# Mutating a minibinder against a Mesorhizobium VapC family toxin

The target is a type II toxin-antitoxin system VapC family toxin from Mesorhizobium.

Target sequence: MRDLPSDIDADVVIEVSRLIDDAEVLLPLPVHELVKRIRTTMQARLSDHAIEELVVEMASTRGLPMVFDNV

Starting binder: PSPEERARAARERLKLMRAIFRRALENAIKKHGRVVVSAEDSQLFWRFEELAAKAPEEQIRDYVERMARLAEEGDLEGFFRVLREAYERLKRAQ

Structure prediction before any mutation:
Amino acid sequence: MRDLPSDIDADVVIEVSRLIDDAEVLLPLPVHELVKRIRTTMQARLSDHAIEELVVEMASTRGLPMVFDNV
Amino acid sequence: PSPEERARAARERLKLMRAIFRRALENAIKKHGRVVVSAEDSQLFWRFEELAAKAPEEQIRDYVERMARLAEEGDLEGFFRVLREAYERLKRAQ
């Protein structure tokens, strides 16, 4: 499902934004941990790769530091 | 080239640059296990994308090729060093 995130998933984008806002107190933003939380909490039909791309894009737009680790 | 053709080219360039960045992250993680992208580099990448989307091909081609090579090596520090150089060059050309 490579055409996500798209306009159709606006509710997903809003919820991811809320989760990122909550995580900003734990900078640098733990990208892969957030991806797991989003997948678990929202049960969205997005791949981990698509969720990661969304998180990275939103963090970069906000100028947030990010940490990536082995998964 | 029409406005629609320019917009399409800009989107394809952004896709390429994001793919190169993702490749750099993947390879850097393989080498080091844990990778941090600073707030400065995160914001720099975003600002660079804005300028690079509109840049003439001849102004950016060599930079993109250099970044792609560094991405394959997993050299994230070198990747951002070239990206900063490209950003400053494009900013001056405005």

All structures and binding effects here are model predictions, and experiments might show something different.

1. What does R22E + S42L do to the starting binder? Result: the pair is predicted to be neutral, and the start remains the current lead. In binder helix 1, R22 hydrogen-bonds to target H49 and forms a salt bridge with target E53, whereas E22 puts a like charge beside E53. In helix 2, S42L trades a hydrogen bond to the target's L64 backbone for packing against its V56 and M66. Contacts also shift elsewhere, so gains and losses may cancel.

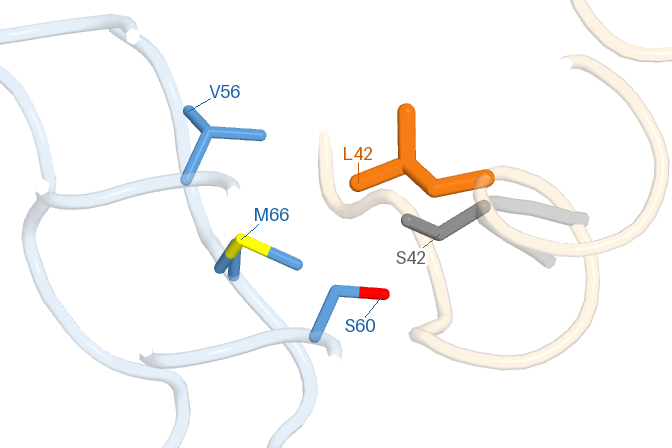
S42L near target V56, S60 and M66, with the old binder laid onto the new pose (old side chain gray, new orange, target blue). Throughout, dashed lines are the polar contacts of just the one model drawn; the text counts only contacts that most of the models share.

2. How does A39N + Q43H fare? Result: predicted affinity falls. Both mutations lie in helix 2. N39 keeps the alanine's contact with target P65, and H43 rests against target G63, which the glutamine only grazes. These contacts do not explain the loss.

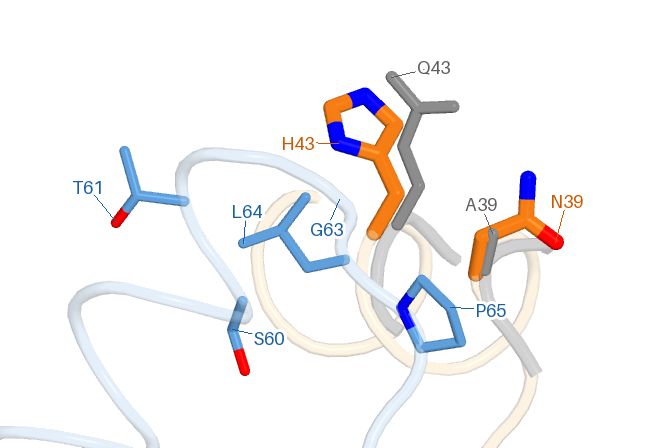
A39N and Q43H beside target S60, T61, G63, L64 and P65.

3. What follows from I29V + R34N? Result: predicted affinity is about unchanged. In helix 1, V29 retains contact with target F68 and adds its neighbors D69 and N70. On the binder's strand, the shorter N34 gives up most of the arginine's packing against target V67.

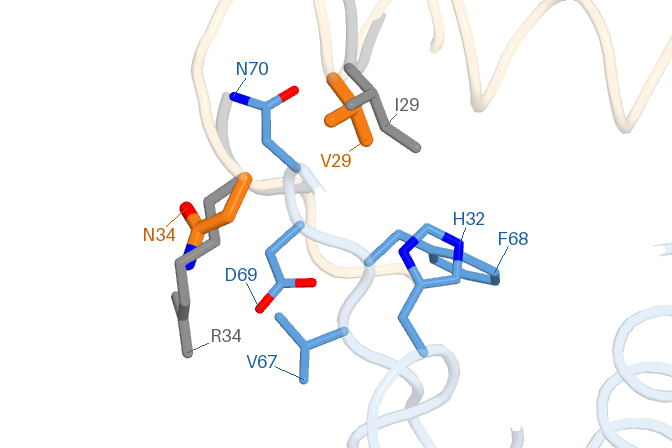
I29V and R34N with target H32, V67, F68, D69 and N70.

4. What is the effect of R34V + S38I? Result: a predicted loss. V34 loses most contact with target V67, but so does N34 in the neutral candidate 3. Suspicion therefore falls on binder loop position 38, although serine and isoleucine alike only brush target P65.

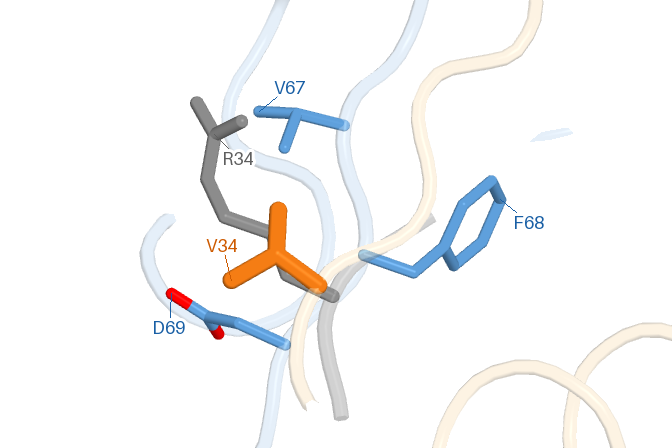
R34V opposite target V67, F68 and D69.

5. How does the calculation treat V35Y + A39Y? Result: the pair is strongly disfavored. In the current lead, V35 pairs backbone to backbone with target F68, and A39 sits against target P65. The candidate cannot be placed reliably on the target. Either tyrosine may be too bulky for this close approach.

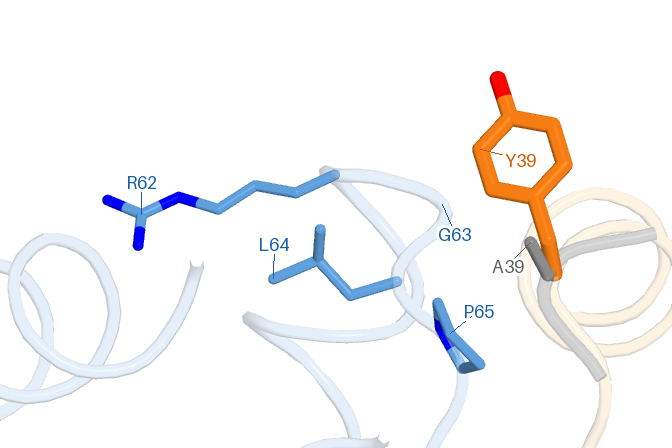
A39Y with target R62, G63, L64 and P65.

6. What happens with S38M + Q43T? Result: the predicted effect is negative. Before and after, binder position 38 only skims target P65, and position 43 skims target S60 and G63. Binder S42 even gains packing against target S60, so the contacts offer no clear cause.

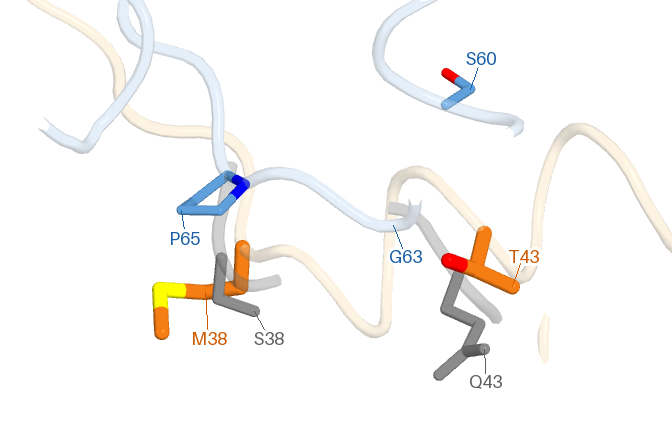
Q43T and S38M near target S60, G63 and P65.

7. What does V36K + S42F bring? Result: a large predicted loss. The current lead's V36 lies against target V67 and its S42 hydrogen-bonds to the target's L64 backbone, but the candidate yields no dependable binding geometry. Since leucine is tolerated at 42, a rigid ring may exceed the available room, though the lysine could also contribute.

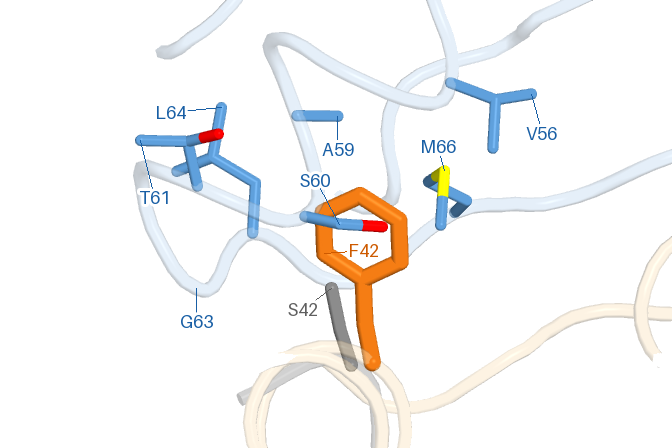
S42F laid onto the earlier design's pose, among target V56, A59, S60, L64 and M66.

8. How does R22F + W46F fare? Result: a predicted gain, and this candidate becomes the current lead. F22 exchanges the arginine's hydrogen bond and salt bridge for packing along the target helix at H49, E52, E53 and V56. In helix 2, W46 touches target T61, while F46 also reaches target R2 and S60. Broader packing at 22 or an easier fit at 46 could be responsible.

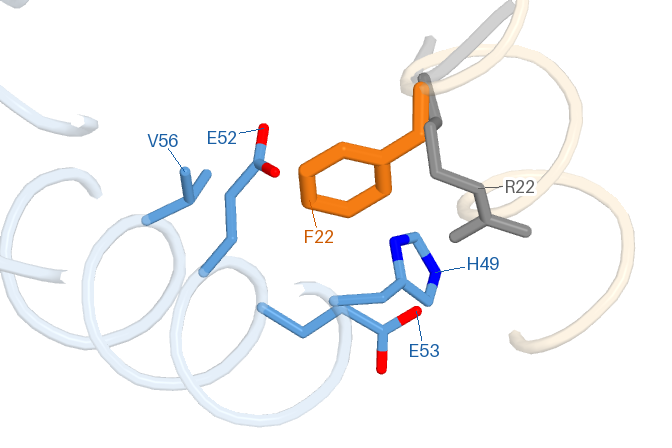
R22F against target H49, E52, E53 and V56.

9. What follows from A24L + V64L? Result: predicted affinity rises, and both mutations are carried forward. These binder positions, in helices 1 and 3, make no lasting target contact before or after. Larger hydrophobic side chains might improve the binder's own packing, but the interface contacts supply no explanation.

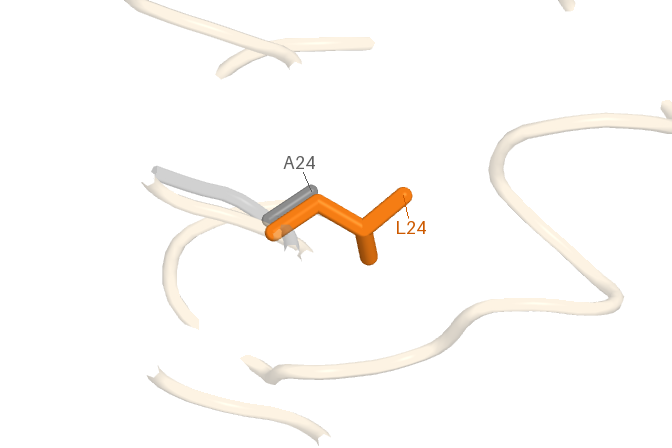
A24L, with no target residue close enough to be drawn.

10. What is the effect of S42W + F45S? Result: predicted affinity falls sharply. In the current lead's helix 2, S42 bonds to the target's L64 backbone and F45 hardly reaches target S60. No trustworthy complex emerges for the candidate. The parallel with candidate 7 suggests that aromatic rings crowd position 42, although removing F45 might also unsettle the binder's fold.

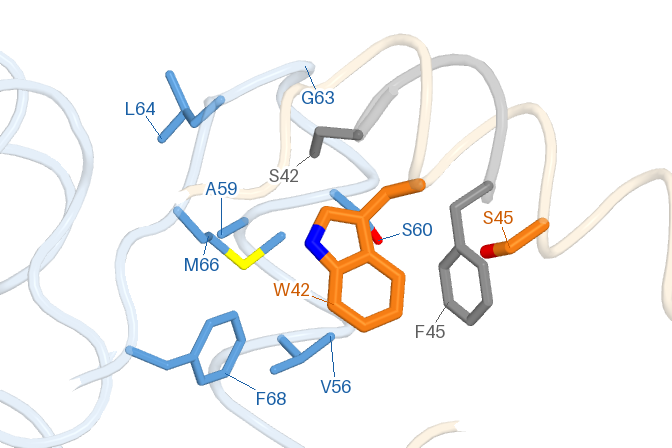
S42W and F45S with target V56, S60, L64, M66 and F68.

11. What happens with F22D + F46A? Result: the pair is predicted to be neutral. D22 touches and hydrogen-bonds to target H49, but loses the ring's wider packing and brings negative charge near target E52 and E53. A46 keeps contact with target S60 and loses T61. Neither ring appears essential, so the gain in candidate 8 may owe something to removing the tryptophan.

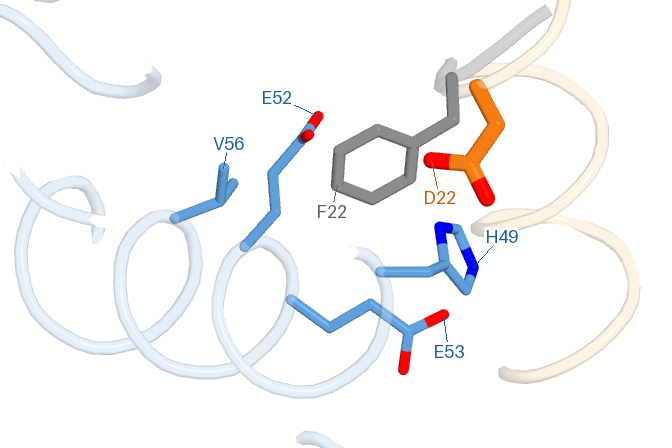
F22D facing target H49, E52, E53 and V56.

12. What does E12K + F46L bring? Result: little predicted change. In helix 1, E12 sits near the like-charged target D3, while K12 finds no stable partner. L46 covers target S60 and T61 as the phenylalanine does, suggesting that an aliphatic side chain suffices. Binder I29 and S42 also pick up packing, against target D69 and S60 respectively.

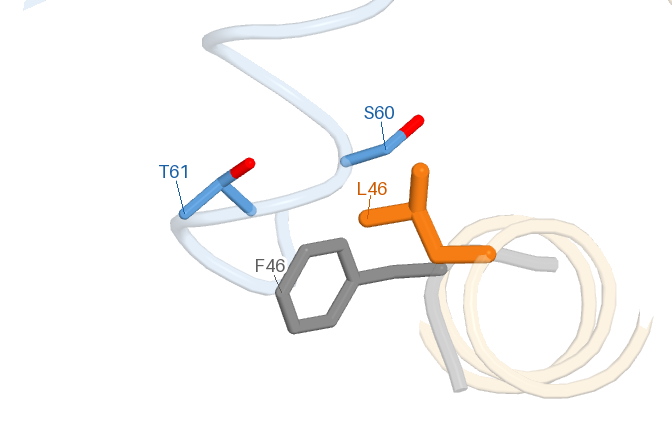
F46L beside target S60 and T61.

13. How does the calculation treat E12Y + R34S? Result: it is neither favored nor disfavored. Y12 removes the like charge near target D3 without forming a persistent contact. R34 lies against target V67 and D69, and S34 retains only D69, so the long side chain again seems dispensable.

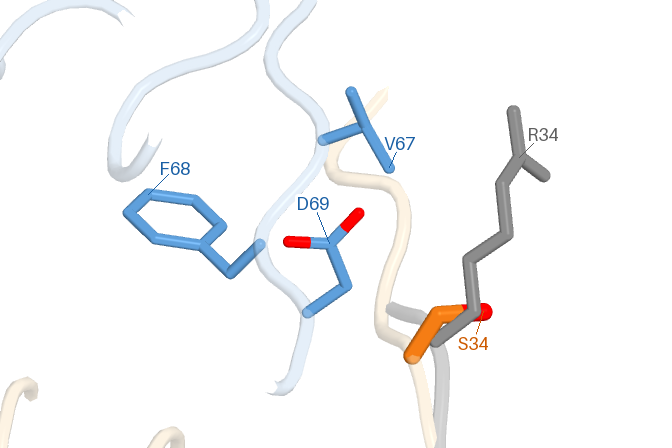
R34S opposite target V67, F68 and D69.

14. How does R18A + L25M fare? Result: predicted affinity holds roughly level. In helix 1, A18 removes a positive charge near target R2 and makes no regular contact itself. M25 takes over the leucine's packing against target F68, which binder F21 now joins, so that ring keeps hydrophobic neighbors.

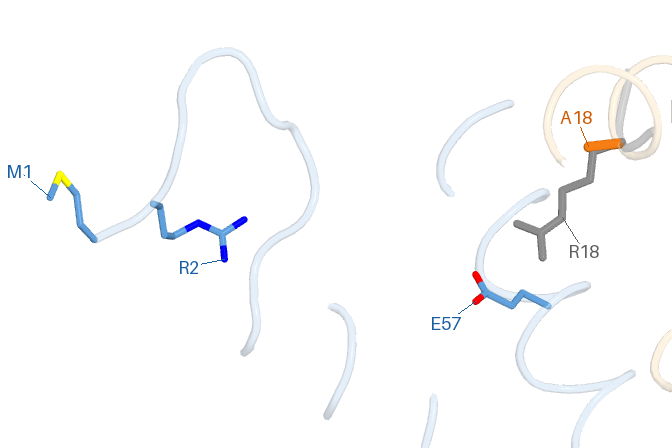
R18A near target M1, R2 and E57.

15. What follows from E12D + R18K? Result: the predicted effect is neutral. The shorter D12 no longer stays near target D3. K18 forms a salt bridge with target E57 but, like the arginine, remains near target R2, where repulsion may limit any benefit.

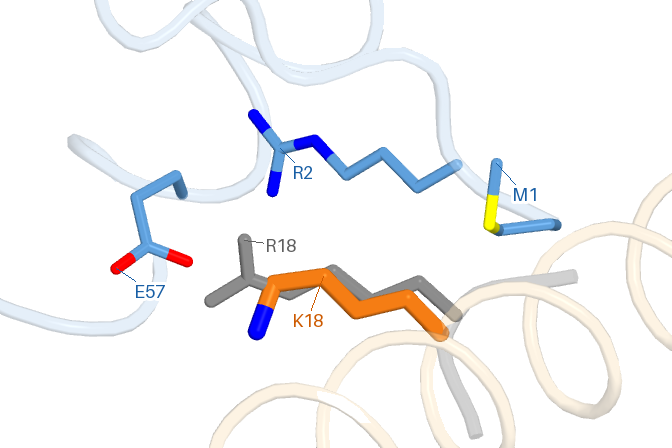
R18K near target M1, R2 and E57.

16. What is the effect of L25N + V36I? Result: no clear predicted gain or loss. N25 still meets target F68, and I36 still meets target V67. Binder F21 and V35 add packing against F68, perhaps compensating for the more polar residue at 25, while binder R34 loses its contact with V67.

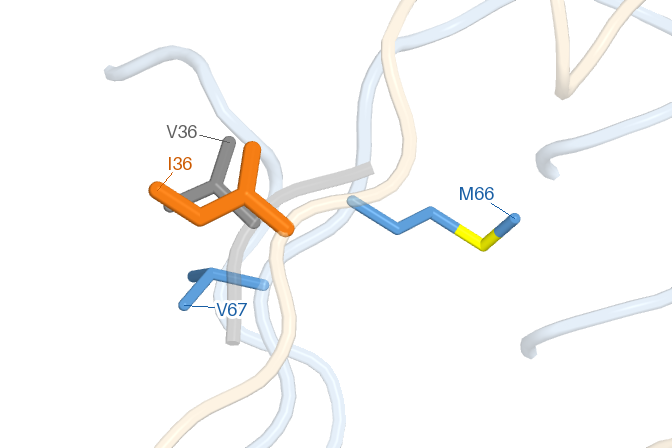
V36I beside target M66 and V67.

17. What happens with M17I + I29G? Result: the pair is predicted to be beneficial and joins the current lead. Position 17, in helix 1, has no sustained target contact either way. G29 gives up packing against target F68 and only grazes N70. Elsewhere, binder R18 and R34 gain salt bridges with target E53 and D69 respectively, and binder A39 moves from target P65 to G63. Binder S42 loses its bond to target L64, and F46 its contact with target T61. The binder may be settling differently, but neither mutation can be credited alone.

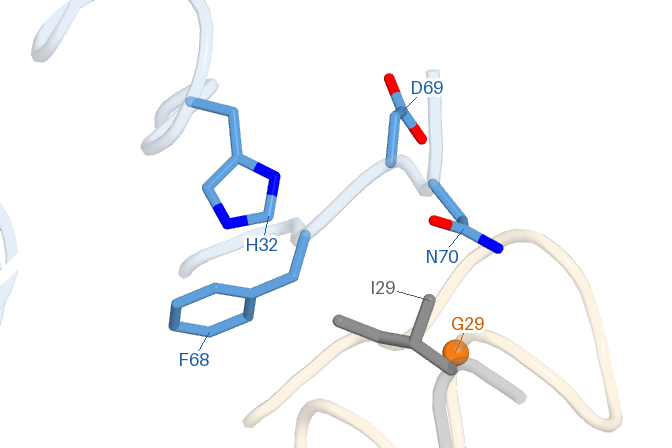
I29G with target H32, F68, D69 and N70.

18. What does L14R + V36R bring? Result: predicted affinity stays about the same, and the current lead stands. Position 14, in helix 1, holds no target contact with either residue. R36 preserves the valine's packing against target V67 and also reaches target P28. This tolerance of a long, positive side chain points toward S42F as the likelier problem in candidate 7.

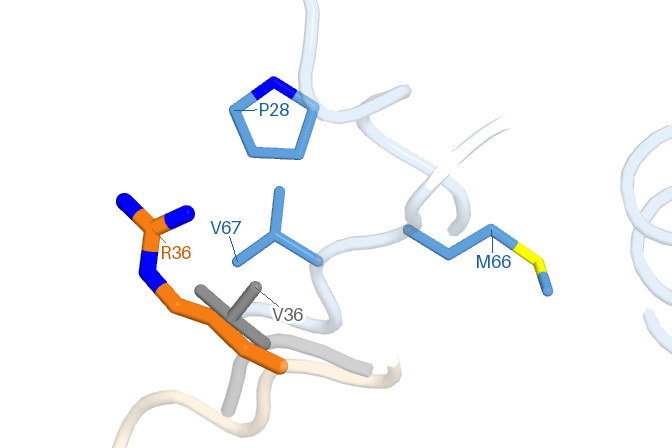
V36R with target P28, M66 and V67.

The best design is candidate 17, which carries M17I + R22F + A24L + I29G + W46F + V64L. It shows a large predicted gain over the start, and its interface is modelled with confidence.

Final binder: PSPEERARAARERLKLIRAIFFRLLENAGKKHGRVVVSAEDSQLFFRFEELAAKAPEEQIRDYLERMARLAEEGDLEGFFRVLREAYERLKRAQ

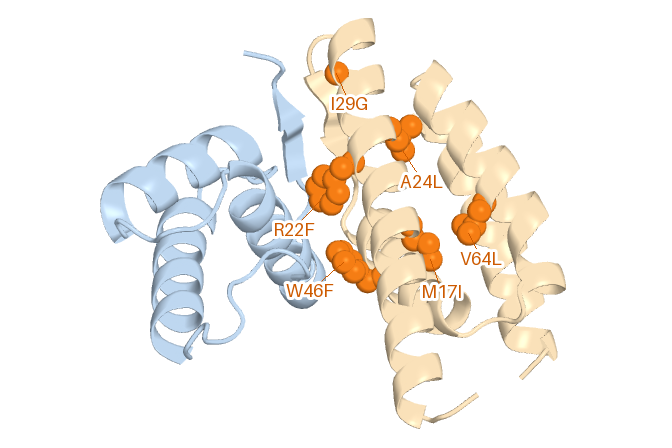
The final complex, with the target pale blue, the binder pale orange and side chains that differ from the start as orange spheres.

The predictions favor a binder that pairs a strand with the target's strand. Binder G33, V35 and V37 make backbone hydrogen bonds to target N70, F68 and M66 respectively, while the hydrophobic L25 and V37 pack against F68. Side chains at binder positions 34 and 36, which face target V67, have more freedom: asparagine or serine is tolerated at 34, and isoleucine or arginine at 36.

Along the target helix, the favored design sets a positive R18 against target E53 and E57, F22 against target H49, E52, E53 and V56, and F46 against target V56, E57 and S60. All accept substitutes, and phenylalanine, leucine and alanine at 46 appear in candidates of similar predicted affinity. Positions away from the interface also count, as the leucines at 24 and 64 together show.

The predictions are least forgiving around the start of binder helix 2. They favor keeping S38, a small A39 against target G63 and L64, and the polar S42 and Q43, which hydrogen-bond to target S60. They argue against aromatic rings at 35, 39 or 42, larger hydrophobic residues at 38, and replacing Q43 or F45, although each of these warnings rests on paired mutations.